Designing a nanobody against an actinomycete RidA family protein

The site on this RidA family protein from Actinomycetes poses a problem of mixed chemistry. Its helices and loops set acidic and basic side chains close together, with aromatic and aliphatic groups among them. A binder has to cover the nonpolar surface while leaving nearby charges either paired or in contact with water.

Target sequence: MNRFQQPEGLPPANGYSHVVSFSGTLVAVSGQIPMDANGQVVGADDPAEQIRQVFRNLGVALSAAGSDFTRIVKLTIYLTDMDDLSVFRKVRDEYLDPAAPPASSLIQVKGLVNPLFRVEIDALAVI

Starting binder, a nanobody of 113 residues: DVQLQASGGGSVQAGGSLRLSCVASQNTSSFDLMGWYRQVPGSQRERVALIFLESISYAGSVEGRFTISRDNAKNSIYLQMNNLKPEDSAVYYCRATGRGLYWGQGTQVTVSS

Computed backbone of the complex, before any changes:
């Protein structure tokens, strides 16, 4: 896996790689939501705890496929409120190495399947 | 700021055993993930063994030979490496993630044939 964080001719990246090239077995992780293994919403009024729970769920899914956080190629992040951007970046850095960031798309959406959810994240990884 | 101190590396003949230790400067149960990665010069770090939210996973190349464990009273994780092979030679790094992200300094493991 090779990360091209700031190729010449692209705008400054903040906390992501513009390009990641990879080979091997692809792992696609369905969008993770801020629910625990018992189906309970975590951090209903706490965006940081919601984001942390989503990263925990990503970790569980990656582990089931023999992958881990260091093997993430790309994240797609759906936020309902862009005021959560700074807290997302803070929590992301608790799980992902800022010296080796994945590719990323971050998008504001009008809503998620449950109105209590502020965040959903899917991932593409390799083994 | 959390520090991870890895130790227990060394030289051993093939078929031998080593036990690596990683001591954290704070309670190890506060992290979602703790575990071991290894790196051979010119390669990327590869997963060896992880404890993630009470679940344990191993790389296929070490499964059945290596055992990861945690002792929260000592803020430590361990890697018991049995039946070592020359291809296990690498620098071994401990890592912790969740509520922070930290790498330990590496410890060299050298397995001679």
């Amino acid at each position: 896996m090779n990360r091209f964080q700031q190729p010449e001719g692209l705008p400054p990246a903040n906390g992501y790689s513009h390009v990641v090239s990879f080979s091997g077995t692809l792992v696609a992780v369905s969008g993770q939501i801020p629910m625990d293994a018992n189906g309970q919403v975590v951090g209903a009024d706490d965006p940081a705890e919601q984001i942390r729970q989503v990263f925990r769920n990503l970790g569980v899914a990656l582990s089931a496929a023999g992958s881990d956080f260091t093997r993430i190629v790309k994240l797609t992040i759906y936020l309902t409120d862009m005021d959560d951007l700074s807290v997302f970046r803070k929590v992301r850095d608790e799980y992902l190495d800022p010296a080796a960031p994945p590719a990323s798309s971050l998008i504001q959406v009008k809503g998620l399947v449950n109105p209590l959810f502020r965040v959903e994240i899917d991932a593409l990884a390799v083994i | 700021d959390v520090q991870l101190q890895a130790s227990g590396g060394g030289s051993v003949q093939a078929g031998g055993s080593l036990r690596l230790s990683c001591v954290a400067s704070q309670n190890t149960s506060s992290f979602d993930l703790m575990g071991w990665y290894r790196q051979v010069p010119g390669s990327q770090r590869e997963r060896v063994a992880l404890i993630f939210l009470e679940s344990i996973s191993y790389a296929g190349s070490v499964e059945g030979r290596f055992t990861i464990s945690r002792d929260n009273a000592k803020n430590s994780i361990y890697l018991q490496m049995n039946n070592l092979k020359p291809e296990d030679s690498a620098v071994y790094y401990c890592r912790a993630t969740g509520r922070g992200l930290y790498w330990g300094q590496g410890t060299q493991v050298t397995v001679s044939s």

Residues are numbered sequentially along each chain, so no antibody numbering scheme applies. Every structure here, and every gain, loss or tie in binding, is a computational estimate and not a measurement.

In the starting model, all three of the binder's variable loops, CDR1, CDR2 and CDR3, reach the target. The framework also takes part, with its Tyr37 hydrogen bonding to target Asp68 and its Arg47 forming a salt bridge to the same residue. Each variant is made from the incumbent, the best design so far, and compared with it.

If we swap in T28I and T97I, does the binder hold onto the target any differently?

Prediction: Yes, it holds on better. Position 28 in CDR1 has no lasting contact with the target as either residue. In CDR3, Thr97 only grazes target Glu94 and Tyr95, whereas Ile97 rests against target Phe69 and Tyr95. Meanwhile, binder Arg95 loses its hydrogen bond to the backbone of target Tyr95, and binder Gly98 and Arg99 lose their backbone hydrogen bonds to target Glu94. Replacing a hydroxyl with hydrocarbon beside aromatic rings plausibly outweighs those losses, but neither mutation is tested alone, so the credit belongs to the pair. Both are carried into the new incumbent.

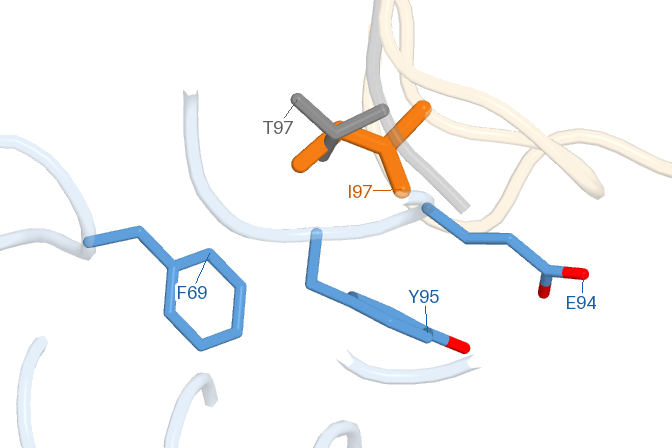
T97I beside target Phe69, Glu94 and Tyr95, with the old side chain in gray, the new one in orange and target residues in blue. In every panel, a dashed line is a polar contact in that particular model; the discussion ignores those that don't recur across predictions.

Would F52T leave the binder binding any differently from the incumbent?

Prediction: Yes, far more weakly. Phe52 in CDR2 lies across target Arg56, Gly59, Val60 and Phe69, and with threonine there the model finds no reliable binding position. Gly59 has no side chain, which leaves an open stretch of helix for a nonpolar group to cover. Threonine is probably too short and too polar for the job. The incumbent keeps Phe52.

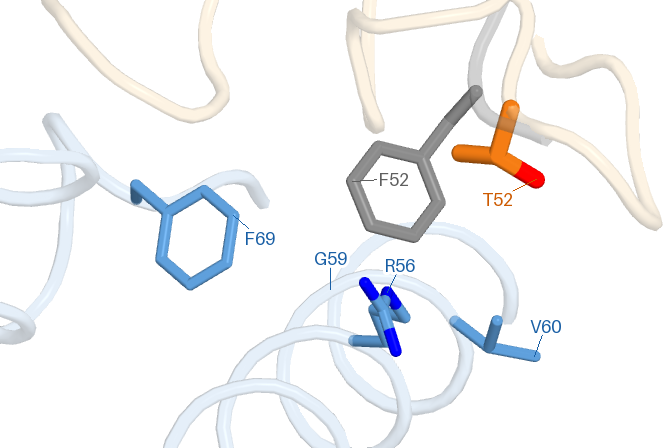
F52T with target Arg56, Gly59, Val60 and Phe69.

If the incumbent acquires D32Q and R95A, which direction does binding move?

Prediction: Sharply downward, most likely. Asp32 in CDR1 sits against target Arg56, forms a salt bridge with it and hydrogen bonds to target Tyr95. The binder's Arg95, at the base of CDR3, only brushes target Thr70 and Tyr95. The variant has no dependable bound arrangement. Glutamine can hydrogen bond but carries no charge, so the missing salt bridge is a natural suspect, although the two mutations cannot be separated here. Neither is kept.

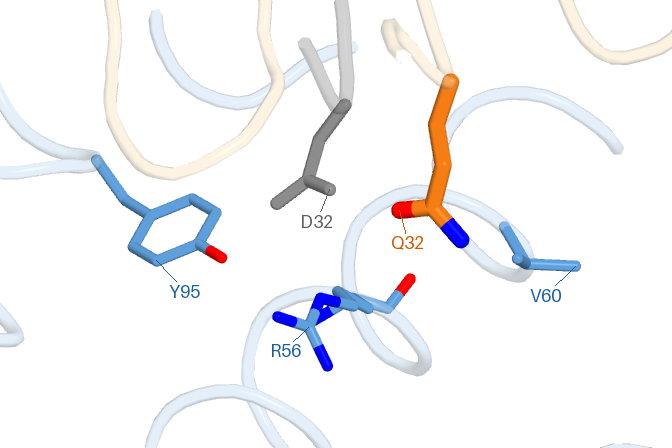
D32Q with target Arg56, Val60 and Tyr95.

Would D32I hurt the binder's grip on the target?

Prediction: Yes, it weakens binding greatly. This time Asp32 changes alone, and again no convincing complex emerges. Isoleucine can neither pair with the charge of target Arg56 nor accept a hydrogen bond from target Tyr95. Hydrocarbon bulk appears to be no substitute for those polar interactions, and the mutation is dropped.

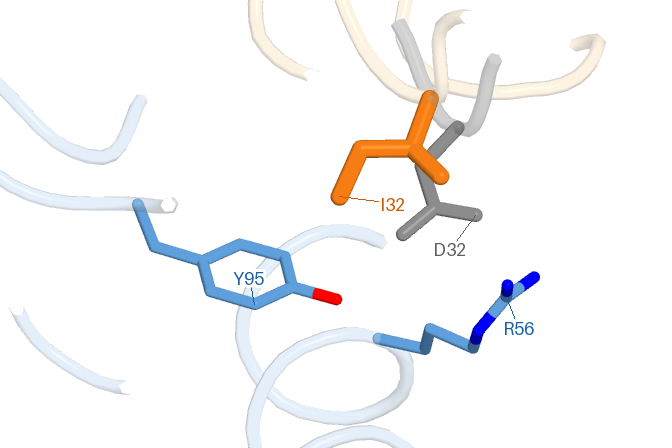
D32I with target Arg56 and Tyr95.

Does G100D do anything to binding at all?

Prediction: Yes, it weakens it severely. Gly100 in CDR3 makes only glancing contact with target Glu94, yet the aspartate variant cannot be placed on the target with confidence. The new carboxylate may be repelled by target Glu94 and neighboring Asp93. Alternatively, the loop may need a backbone shape that glycine adopts more easily than other residues. Gly100 stays.

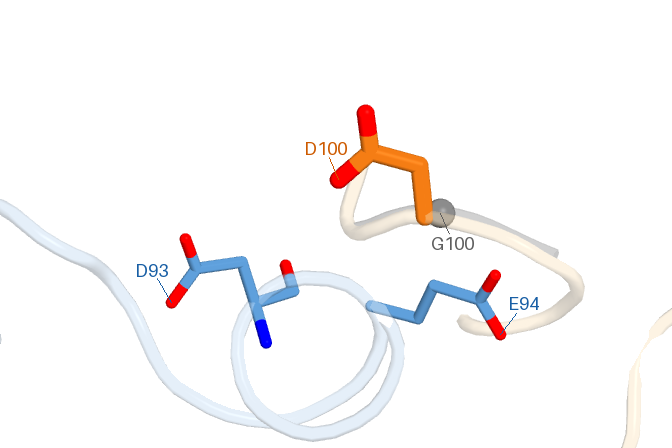
G100D laid onto the earlier design's pose, with target Asp93 and Glu94.

Is D32S something I'd regret ordering, as far as binding goes?

Prediction: Probably, since binding gets much worse. Serine is small and polar, but it is uncharged and shorter than the aspartate that links CDR1 to target Arg56 and Tyr95. The model settles on no trustworthy pose. Taken with the isoleucine result, this suggests that the position needs the carboxylate itself, and that polarity alone is not enough. The incumbent is unchanged.

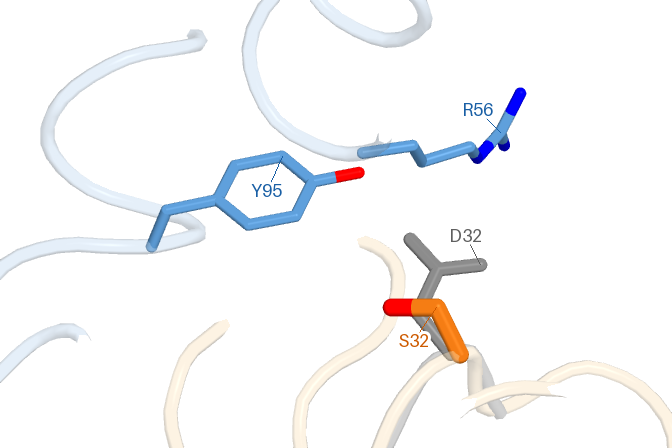
D32S laid onto the earlier design's pose, with target Arg56 and Tyr95.

If we swap in D32P and R99D, does the binder hold on any differently?

Prediction: Yes, it loses hold badly. Proline removes the link from position 32 to target Arg56 and Tyr95 and constrains the CDR1 backbone. Arg99 in CDR3 forms a salt bridge with target Glu49 and leans on target Arg52, despite the positive charges of target Arg52 and Arg56 nearby. Aspartate reverses its charge and shortens its reach. No credible pose results, but losing Asp32 could be enough to explain that, so little can be concluded about position 99. Both mutations are discarded.

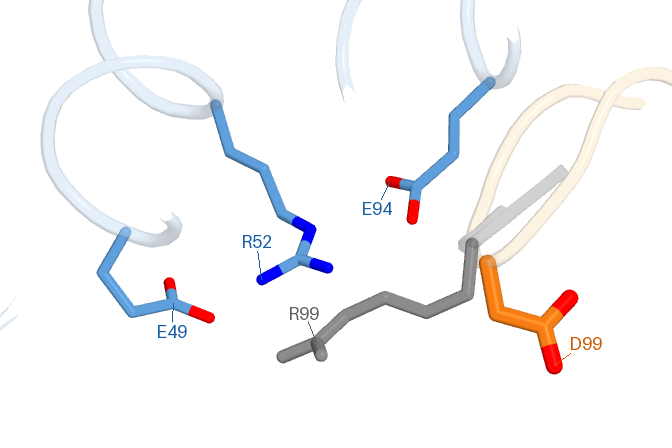
R99D laid onto the earlier design's pose, with target Glu49, Arg52 and Glu94.

Would F52L leave the binder binding any differently from the incumbent?

Prediction: Yes, more strongly. Leu52 keeps the contact with target Gly59 and Val60 but gives up the ring's contacts with target Arg56 and Phe69. Its neighbors fill in, with binder Leu33 now meeting Phe69 and binder Leu53 settling against Arg56. Leucine seems to supply enough nonpolar surface to cover the helix, which threonine probably cannot, while leaving more room than phenylalanine for adjacent residues to close in. F52L joins the incumbent.

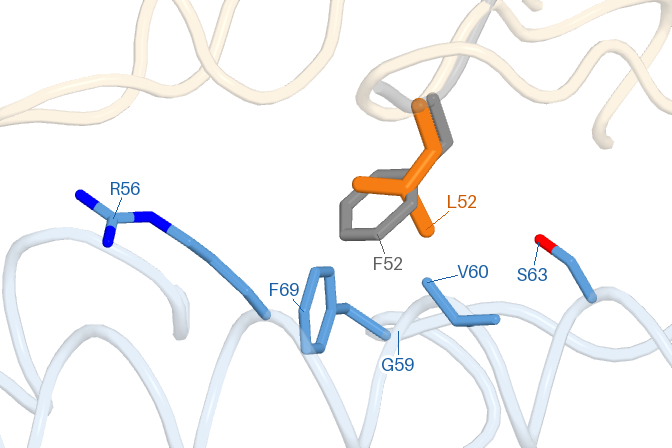
F52L with target Arg56, Gly59, Val60, Ser63 and Phe69.

If the incumbent acquires E54G and L101Y, which way does binding move?

Prediction: Downward, most likely. Position 54 in CDR2 stays clear of the target before and after. Leu101 in CDR3 lies against target Leu96 and Asp97, and tyrosine extends that contact to target Glu94 and Tyr95 while hydrogen bonding to Asp97. Binder Gly98 and Arg99 regain their backbone hydrogen bonds to Glu94, though binder Arg47 no longer rests on target Gly66. The broader contact does not explain the decline. Glycine may loosen CDR2, or the larger ring may shift the binder, and the pair leaves this unresolved. Neither mutation goes forward.

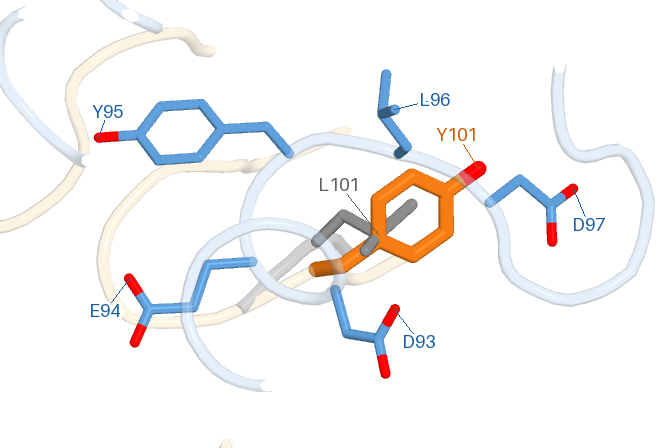
L101Y with target Asp93, Glu94, Tyr95, Leu96 and Asp97.

Would L52R hurt the binder's grip on the target?

Prediction: Yes, it weakens binding drastically. Leu52 covers target Gly59 and Val60, and the arginine variant has no well-defined place on the target. Arginine would bring a charge onto a nonpolar patch, close to the like charge of target Arg56. With phenylalanine and leucine accommodated and threonine and arginine disfavored, this position appears to need a sizeable hydrophobic side chain. Leu52 remains.

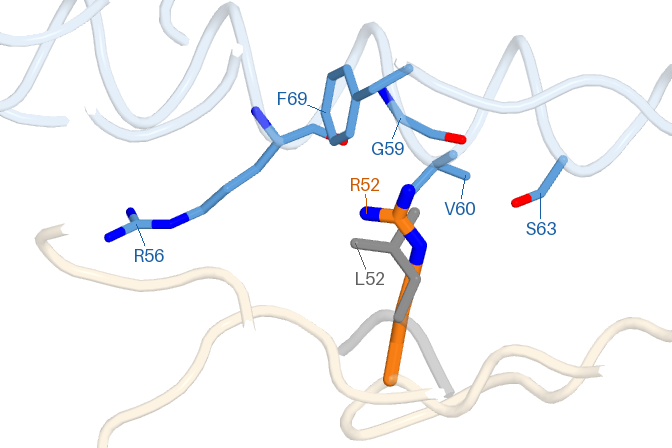
L52R laid onto the earlier design's pose, with target Arg56, Gly59, Val60, Ser63 and Phe69.

Does R99N do anything to binding?

Prediction: Yes, it weakens it. In the current incumbent, Arg99 lies along target Arg52 despite their like charges, and the earlier salt bridge to target Glu49 is absent. Asparagine removes the like-charge pairing but also the packing. Backbone hydrogen bonds from binder positions 98 and 99 to target Glu94 return, evidently without making up the difference. Arginines can stack against one another, so that contact may be worth more than the repulsion costs. Arg99 is retained.

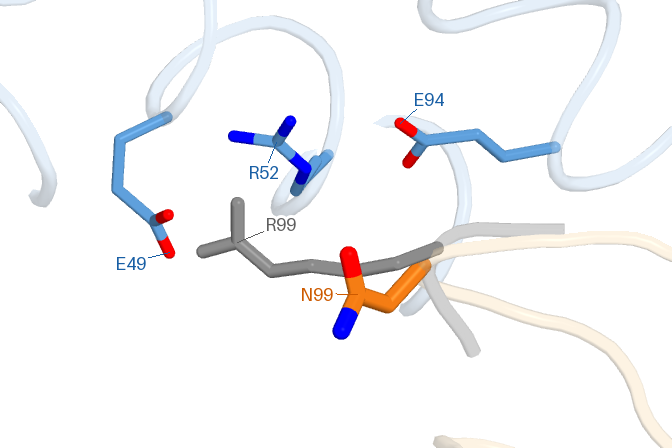
R99N with target Glu49, Arg52 and Glu94.

Is G98F an order I'd regret, as far as binding goes?

Prediction: No, it improves binding. Gly98 in CDR3 just skims target Glu94, and Phe98 makes no persistent contact with the target, so the contacts do not account for the gain. Replacing a flexible glycine might help hold the loop in its bound shape, but that is conjecture. The variant becomes the incumbent.

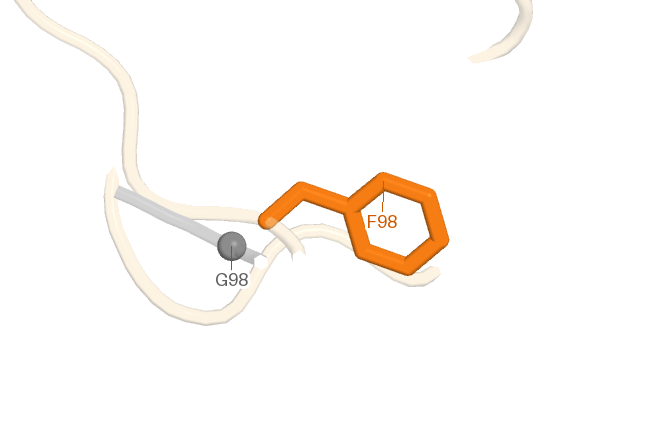
G98F, with no target residue close enough to be drawn.

If we swap in M34V, does the binder hold onto the target any differently?

Prediction: Not really, it holds about as well as before. Neither methionine nor valine at this CDR1 position engages the target. In nanobodies this side chain usually points into the domain's core, where one hydrophobic residue can plausibly stand in for another. The incumbent keeps Met34.

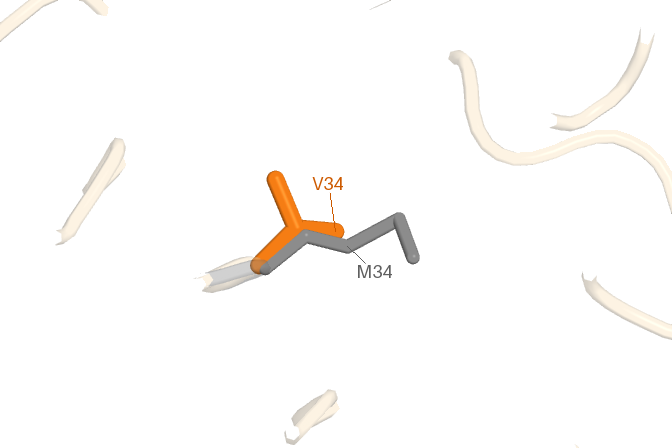
M34V, with no target residue near enough to be shown.

Would L50R leave the binder binding any differently from the incumbent?

Prediction: Yes, much more weakly. Leu50 in CDR2 touches target Asp68 only lightly. Arginine could in principle pair with that acid, yet the model yields no reliable complex. Asp68 already has binder Tyr37 and Arg47 as partners, so another long, charged side chain may crowd them or be buried without a partner. The mutation is set aside.

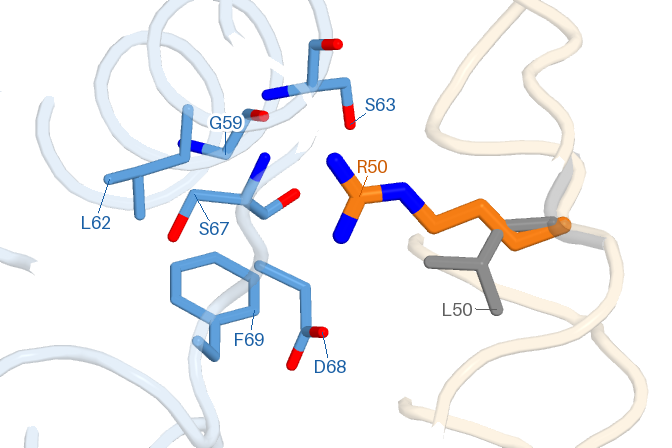
L50R laid onto the earlier design's pose, with target Gly59, Leu62, Ser63, Ser67, Asp68 and Phe69.

If the incumbent acquires L50A and L53V, which direction does binding move?

Prediction: Most likely down. Both mutations shrink CDR2 side chains. Val53 still meets target Arg56, as leucine does, while Ala50 loses the faint contact with target Asp68. In the framework, binder Tyr37 loses its hydrogen bond to Asp68 and its packing against Asp68 and target Thr70. Leu50 may help brace that part of the interface, which would also fit the arginine result, but the effect of L53V cannot be separated out. Both leucines stay.

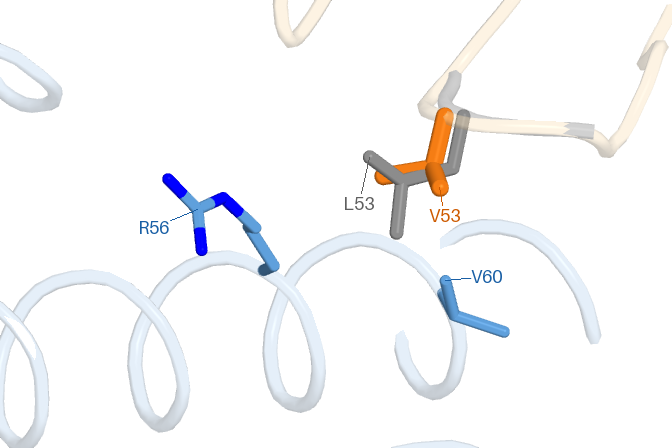
L53V with target Arg56 and Val60.

Would R99E hurt the binder's grip on the target?

Prediction: Yes, it weakens binding. Arg99 now rests against target Arg52 and Glu94, whereas glutamate scarcely reaches either. Although its charge is opposite to that of Arg52, it forms no salt bridge, and it brings an acid near target Glu49 and Glu94. As with asparagine, the likely cost is the loss of arginine's long packing surface. The incumbent stands.

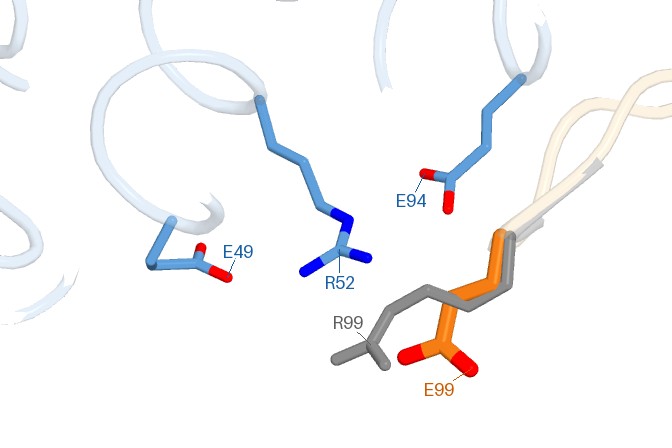
R99E with target Glu49, Arg52 and Glu94.

The best design overall carries T28I, F52L, T97I and G98F. It is predicted to bind far better than the starting nanobody, and its interface is modelled with confidence.

Final sequence: DVQLQASGGGSVQAGGSLRLSCVASQNISSFDLMGWYRQVPGSQRERVALILLESISYAGSVEGRFTISRDNAKNSIYLQMNNLKPEDSAVYYCRAIFRGLYWGQGTQVTVSS

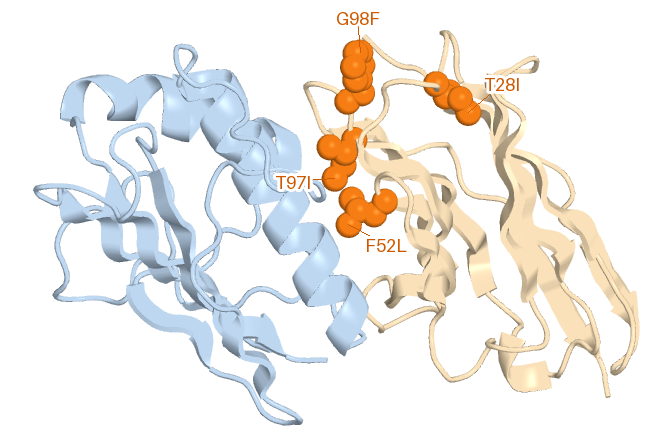
The whole final complex, with the target in pale blue, the binder in pale orange and side chains that differ from the start as orange spheres.

What does this target want from a binder?

The predictions favor a polar anchor with well-fitted hydrophobic packing around it. The anchor is an aspartate at binder position 32, paired with target Arg56 and Tyr95. Position 52 needs a nonpolar side chain over target Gly59 and Val60, with leucine preferred to phenylalanine. Binder Leu33 and Ile97 cover target Phe69, Ile97 also meets Tyr95, Leu53 rests on Arg56, and Leu101 lies along target Tyr95, Leu96 and Asp97. In the framework, Tyr37 and Arg47 supply a hydrogen bond and a positive charge to target Asp68, though neither is tested by mutation. Arginine is favored at binder position 99 despite the like charge beside it, and phenylalanine at 98 for reasons the contacts do not reveal.

The predictions argue against replacing binder Asp32 with a neutral residue, putting threonine or arginine at 52, introducing arginine at 50 or aspartate at 100, and exchanging Arg99 for asparagine or glutamate. They also disfavor shrinking Leu50 and Leu53 together, or combining Gly54 with Tyr101. At this site, an extra hydrogen bond or a nearby opposite charge is not enough to promise better predicted binding.